Fitting a helical minibinder to a DUF7793 protein

A binder for this site on the DUF7793 domain-containing protein from Arthrobacter must cover a largely nonpolar helical surface while accommodating the charged side chains in and around it. Burying nonpolar groups is generally favorable, but stripping water from a charge is costly unless a partner replaces it.

The target sequence is: MQRLVAADGRATLTLLAPNLQRLEWVARVSINPGDAQSVLAASRVLSKGEPYAILVIMTSIVDLPPDARAVFNAEPLVVAAALLGRGPMDEVLAAGACRAVHPTRFFLSESSAREWLELSLAARSP

The starting design is a 71-residue minibinder: MESEEEAAERRRRERAREELREVIERAVREARESGQSPEYIERLKRQIKRLAEDYGFEFGEELFELLLSLN

Predicted starting complex, target first:
Amino acid sequence: MQRLVAADGRATLTLLAPNLQRLEWVARVSINPGDAQSVLAASRVLSKGEPYAILVIMTSIVDLPPDARAVFNAEPLVVAAALLGRGPMDEVLAAGACRAVHPTRFFLSESSAREWLELSLAARSP
Amino acid sequence: MESEEEAAERRRRERAREELREVIERAVREARESGQSPEYIERLKRQIKRLAEDYGFEFGEELFELLLSLN
Repeated sequence: MQRLVAADGRATLTLLAPNLQRLEWVARVSINPGDAQSVLAASRVLSKGEPYAILVIMTSIVDLPPDARAVFNAEPLVVAAALLGRGPMDEVLAAGACRAVHPTRFFLSESSAREWLELSLAARSP
Repeated sequence: MESEEEAAERRRRERAREELREVIERAVREARESGQSPEYIERLKRQIKRLAEDYGFEFGEELFELLLSLN
């Protein structure tokens, strides 16, 4: 399974299917705008510049300041982002994605998140 | 007089505000019930304030009171 490391080793992107990626972070990360830019650059490499859906594991994120969030929220290649968390802090962090140019939803279950991402990819048929 | 397009946008903003409020209320309630550390509480307050600023809509008195209840 193809993988890229980004954000100075703090993030890992995994290709789960041709148009579906998984993003994981090291424990207790605070994400700066450069980290966000590095992650998006890696995602574009994995997608070969094509639109993609992404499952984001949020459980390790302790901070996502507005300037970093703005970088993620502006990515036009993302078809849909599923934000997988475990508690109220994660849900609050995820709510800031309401300003994203792409559909974004918070989930407590990976299976539900993946199902939604697959439906979102299917709805993008040309 | 408000157009149908303006009314639809207003309803979308109202729904978004209500959804945000519900997320914040759940987060506050769970943090109080689980006995989170003062550091966790301060992080939660900061993120809630950022959400309100990022959304660009007016804070209601209820949201402000929820933030104060974390003290």

Every structure and outcome described here is computed rather than measured. Initially, the binder's first helix lies against target P88, E91, V92 and A95, while its second runs from target M89 to R99 and reaches the loop carrying D63. All edits are to the binder, and each mutant is made from and compared with the best design so far.

The first mutant combines E30->R, at a first-helix contact with target P88, and Q36->Y, at a loop position with no steady partner. It is predicted to improve binding, and both edits are kept. R30 meets target G87 and P88 and forms a salt bridge with E91, while binder Y36, Y40 and L44 gather around P88. Either the charge reversal or fuller burial of the proline could be responsible.

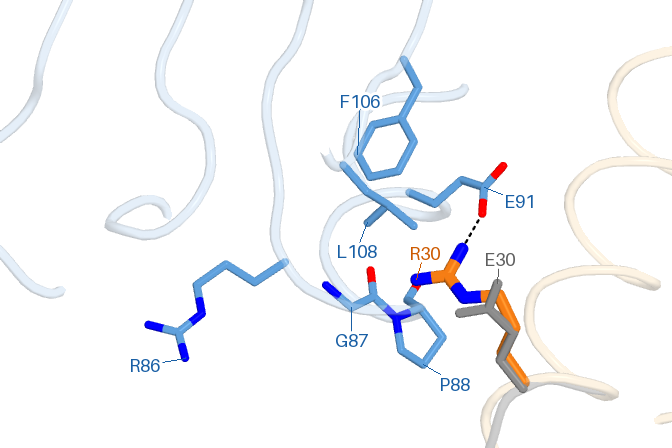
E30->R is shown near target P88 and E91, with the old binder laid onto the new pose, the old side chain gray, the new one orange and target residues blue. Dashes in these pictures mark polar contacts in a single prediction; the text goes by what most predictions agree on, which may be fewer bonds.

In the second helix, D54->S changes a residue touching target P66, and Y55->F alters a ring lying against G96, C98 and R99 and hydrogen-bonded to the G96 backbone. Predicted binding improves, so the pair is carried forward. S54 still touches P66 and adds a backbone hydrogen bond to R99; F55 keeps the packing but loses the bond to G96. Less charge and polarity may make this end easier to bury.

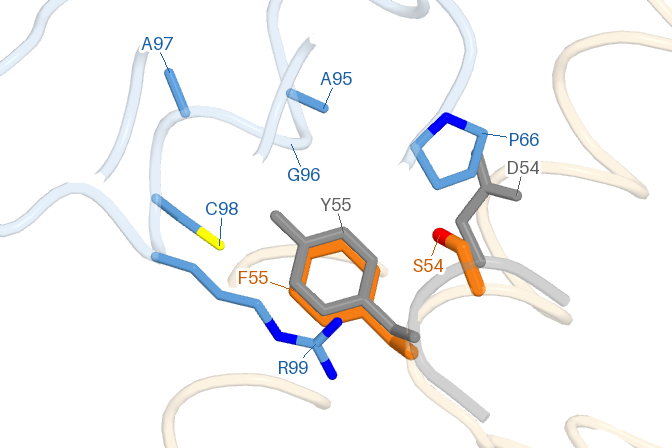
Y55->F and D54->S are shown with target P66, G96, C98 and R99.

L20->I reshapes a first-helix residue that only grazes target A95. This edit is predicted to improve binding and is retained. I20 rests against both A95 and C98, suggesting that branching nearer the backbone fits this surface better.

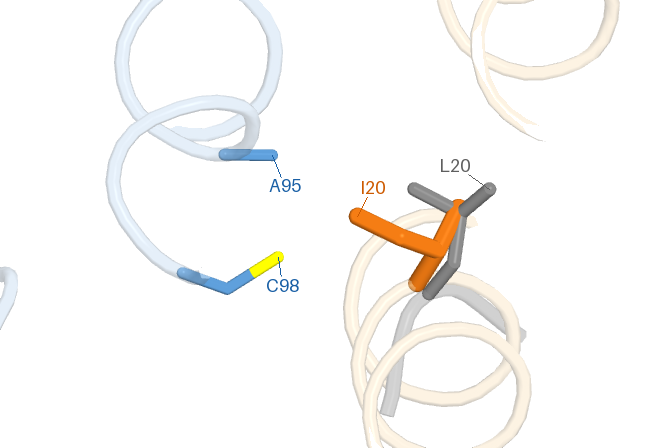
L20->I is shown beside target A95 and C98.

R30->H and R50->A replace two arginines, the first contacting target P88 and E91, the second D63, P65 and P66. The mutant is predicted to impair binding and is discarded. H30 touches G87 and P88, A50 has no steady partner, and both salt bridges disappear. Leaving the target's D63 loop without R50 is a plausible cause, although that edit is not isolated.

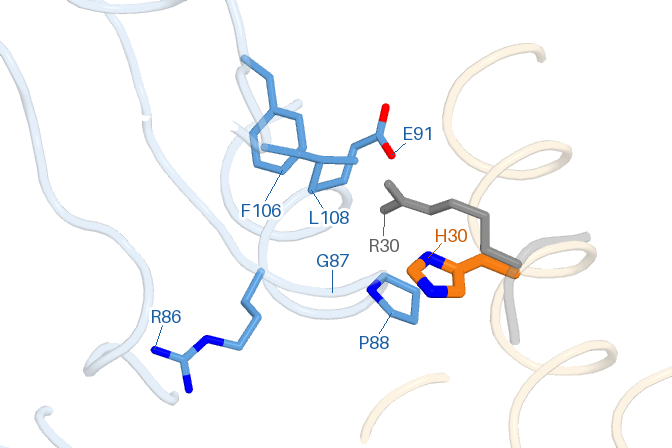
R30->H is shown with target G87, P88 and E91.

The next mutant makes V23->M beside target E91 and A95, R30->M beside P88 and E91, A31->I at the fringe of P88, and I48->V against V92. Binding is predicted to suffer greatly, and none is kept. M23 adds V92, I31 presses on P88 and V48 retains V92. M30 touches G87 and P88 without a salt bridge, and binder R13 approaches the like-charged target R99. Crowding or repulsion may outweigh the added packing.

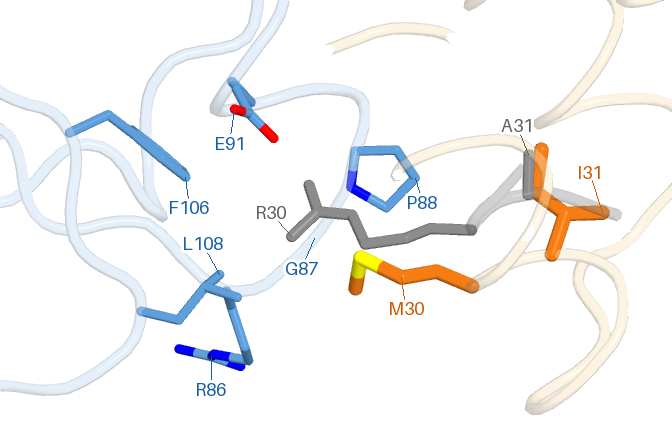
R30->M and A31->I are shown around target P88 and E91.

A16->E puts an acid where the first helix brushes target C98. Predicted binding is essentially unchanged, and alanine stays. E16 forms a salt bridge with target R99, and binder R30 gains a hydrogen bond to the target's R86 backbone. The new ion pair may only repay the cost of shedding water.

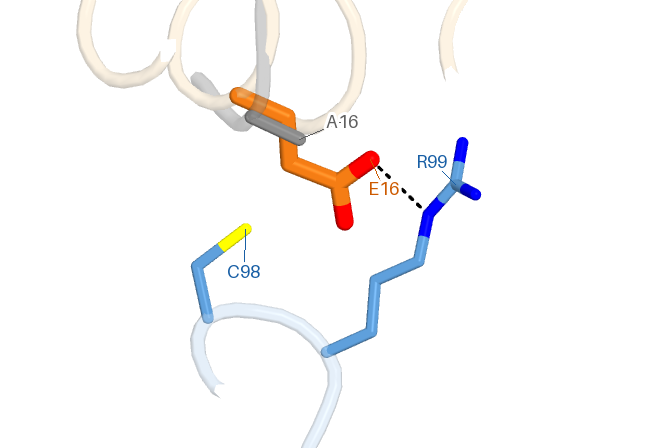
A16->E is shown with target C98 and R99.

A16->E returns alongside E19->F, R43->Q and F64->R. Binder A16 and E19 both skim target C98, R43 touches M89, and F64, in the third helix, has no steady target contact. Together the edits are predicted to improve binding, and all four are adopted. E16 lies against R99 and pairs with its charge, while F19 covers A95 and C98 as binder I20 leaves C98. Q43 keeps M89, and R64 remains outside the interface. The aromatic cover is an appealing explanation, but its share cannot be separated.

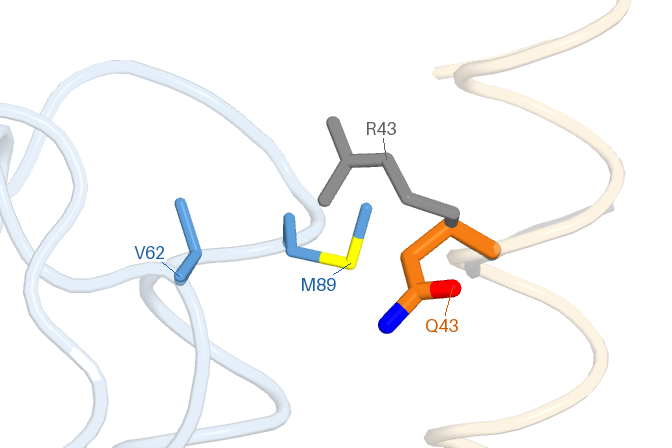
R43->Q is shown near target V62 and M89.

Another mutant combines V23->Y at target E91 and A95, Y40->V at P88 and M89, L51->M at V92 and A95, and S54->W at the backbone hydrogen bond to R99. It is predicted to impair binding severely and is dropped. Y23 extends to target A94 and F106, M51 adds L93 and G96, and W54 moves to P65 and P66. However, V40 loses the tyrosine's packing and its hydrogen bond to the M89 backbone, and binder Q47 releases D63 and L93. The added bulk may disturb a fit already weakened at position 40.

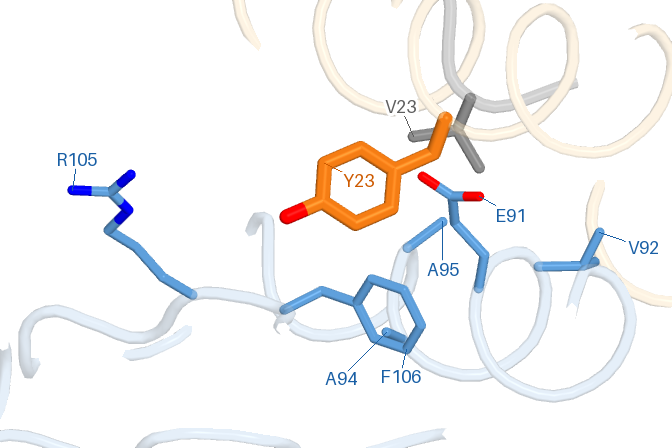
V23->Y is shown among target E91, A94, A95 and F106.

Q47->N shortens a residue that hydrogen-bonds to target D63 and touches M89 and L93, while E22->R, R32->K and K49->R alter positions without steady target contacts. The prediction hardly moves, and the edits are set aside. N47 keeps the packing and bonds to the target's V62 backbone instead, perhaps an even exchange. The other three still find no partner.

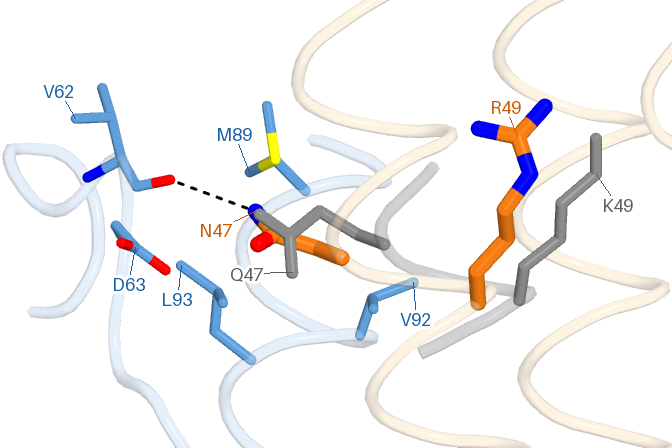
Q47->N and K49->R are shown with target V62, D63, M89 and L93.

V23->A trims a contact with target E91 and A95, and R30->S shortens a residue now reaching R86, G87, P88, E91 and L108. With them come Q43->R at M89 and S54->T at R99. Predicted binding stays about level, so the best design so far stands. A23 only brushes its neighbors, S30 retains just P88, R43 keeps M89, and T54 trades R99 for P66. The lost contacts may be dispensable, or offset by the other edits.

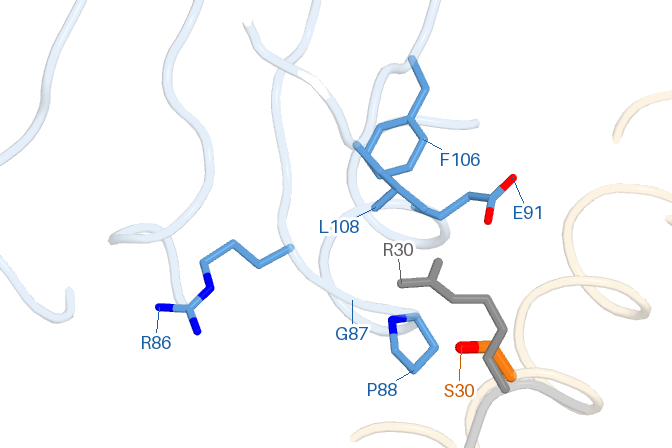
R30->S is shown near target R86, P88, E91 and L108.

R11->E in the first helix and S34->E in the loop replace residues with no steady hold on the target. They make little difference to predicted binding and are not kept. E11 has no partner and E34 merely skims target P88, consistent with both remaining mostly in water.

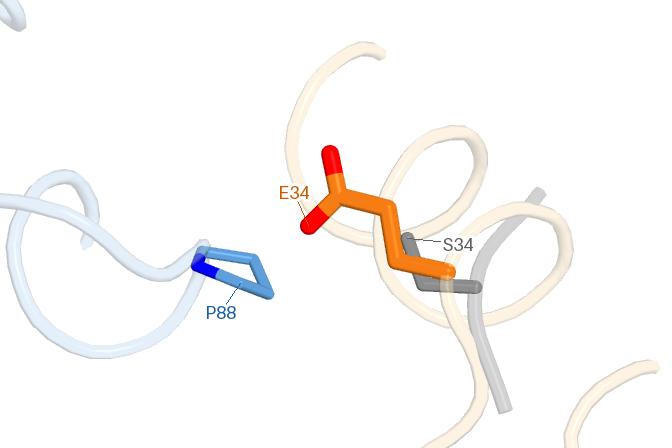
S34->E is shown beside target P88.

I20->V shortens a side chain touching target A95. Binding is predicted to be much the same, and isoleucine remains. V20 loses steady contact, while binder V23 picks up target V92. With binder F19 now covering A95 and C98, position 20 may matter less than it did.

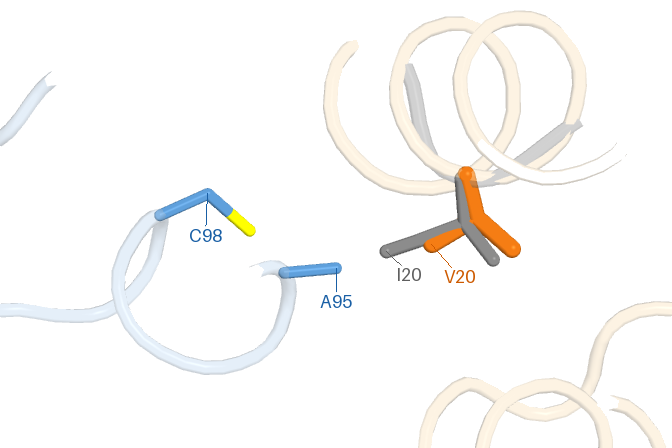
I20->V is shown with target A95 and C98.

R30->S and S54->T next appear as a pair, altering the network around target P88 and E91 and the backbone hydrogen bond to R99. The predicted effect is neutral, and neither is adopted. S30 again touches only P88, and T54 touches P66. The arginine's extensive contacts apparently overstate its importance in this design.

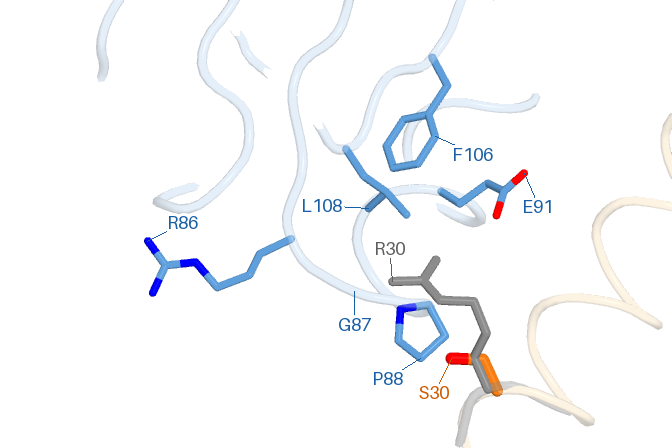
R30->S is shown beside target G87, P88 and E91.

A further mutant makes I20->K at target A95, R26->P and R30->E at the salt bridges to E91, and L44->H against P88, M89 and V92. It is predicted to impair binding greatly and is rejected. The binder cannot be placed reliably, so no contacts explain the result. Proline could disrupt the first helix, glutamate could repel E91, and lysine and histidine may suit the nonpolar surface poorly.

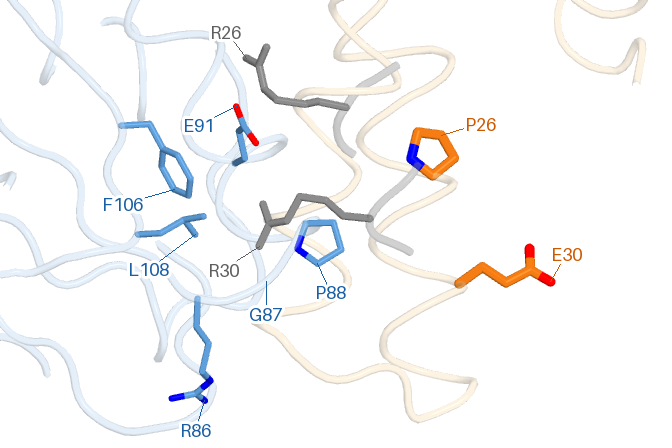
R30->E and R26->P are shown near target P88 and E91, with the mutant laid onto the earlier design's pose.

S54->T alone adds a methyl group to the residue making a backbone hydrogen bond with target R99. Predicted binding is about the same, and serine is retained. T54 exchanges that bond for contact with target P66, suggesting that either small polar residue can serve here.

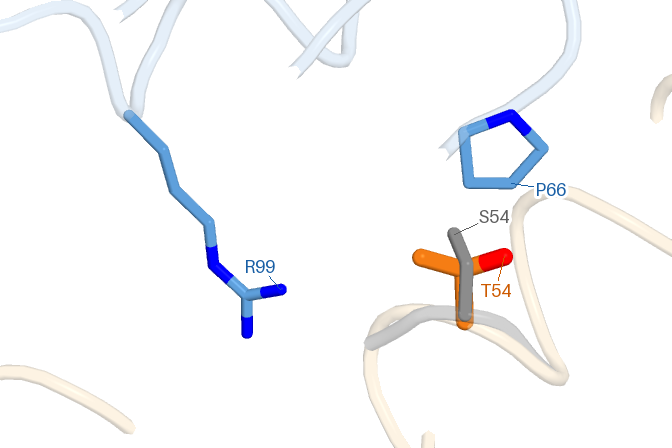
S54->T is shown with target P66 and R99.

I20->M at target A95 and R30->F at the P88 and E91 network are combined with Q47->F at D63, M89 and L93, and F55->R at G96, C98 and R99. Predicted binding is sharply impaired, and the edits are discarded. No dependable arrangement of the complex emerges, leaving the cause uncertain. F47 cannot supply glutamine's hydrogen bond, and R55 might be repelled by target R99.

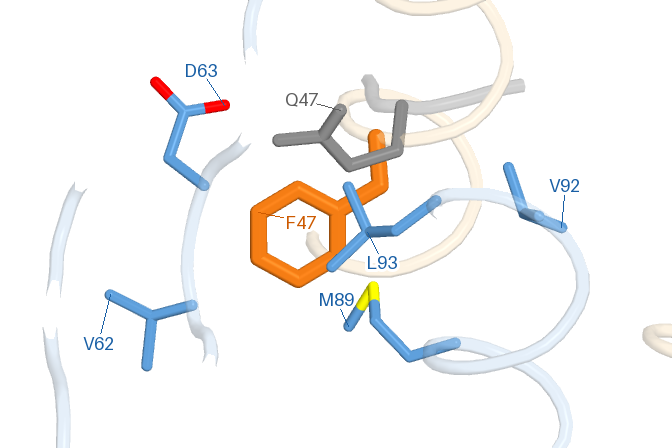
Q47->F is shown near target D63, M89 and L93, with the mutant laid onto the earlier design's pose.

The best design overall is the seventh mutant, which carries A16->E, E19->F, L20->I, E30->R, Q36->Y, R43->Q, D54->S, Y55->F and F64->R. It is predicted to bind far better than the starting design, through a confidently modelled interface.

Its sequence is: MESEEEAAERRRREREREFIREVIERAVRRARESGYSPEYIEQLKRQIKRLAESFGFEFGEELRELLLSLN

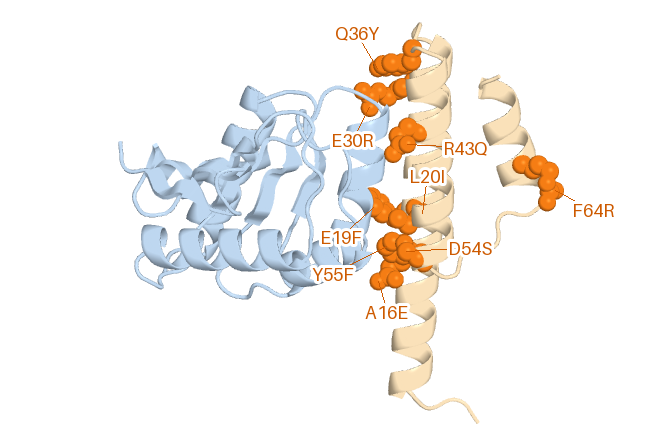
The whole final complex is shown with the target pale blue, the binder pale orange and side chains that differ from the start as orange spheres.

The predictions favor a binder that lays nonpolar side chains along the target helix: Y36, Y40 and L44 around target P88 and M89, I48 and L51 over V92, and F19, I20 and F55 across A95 to R99. Polar partners line the edges, with binder R26 and R30 at target E91, Q47 and R50 at D63, and E16 at R99. Most of these preferences rest on grouped edits and modelled contacts.

Small side chains suit binder positions 23 and 54, and there is room for valine at 20, serine at 30 or asparagine at 47. The predictions disfavor combinations that enlarge position 23, strip away Y40 or R50, put proline in the first helix, or bring polar and charged groups into the nonpolar contacts at 20, 44 and 55.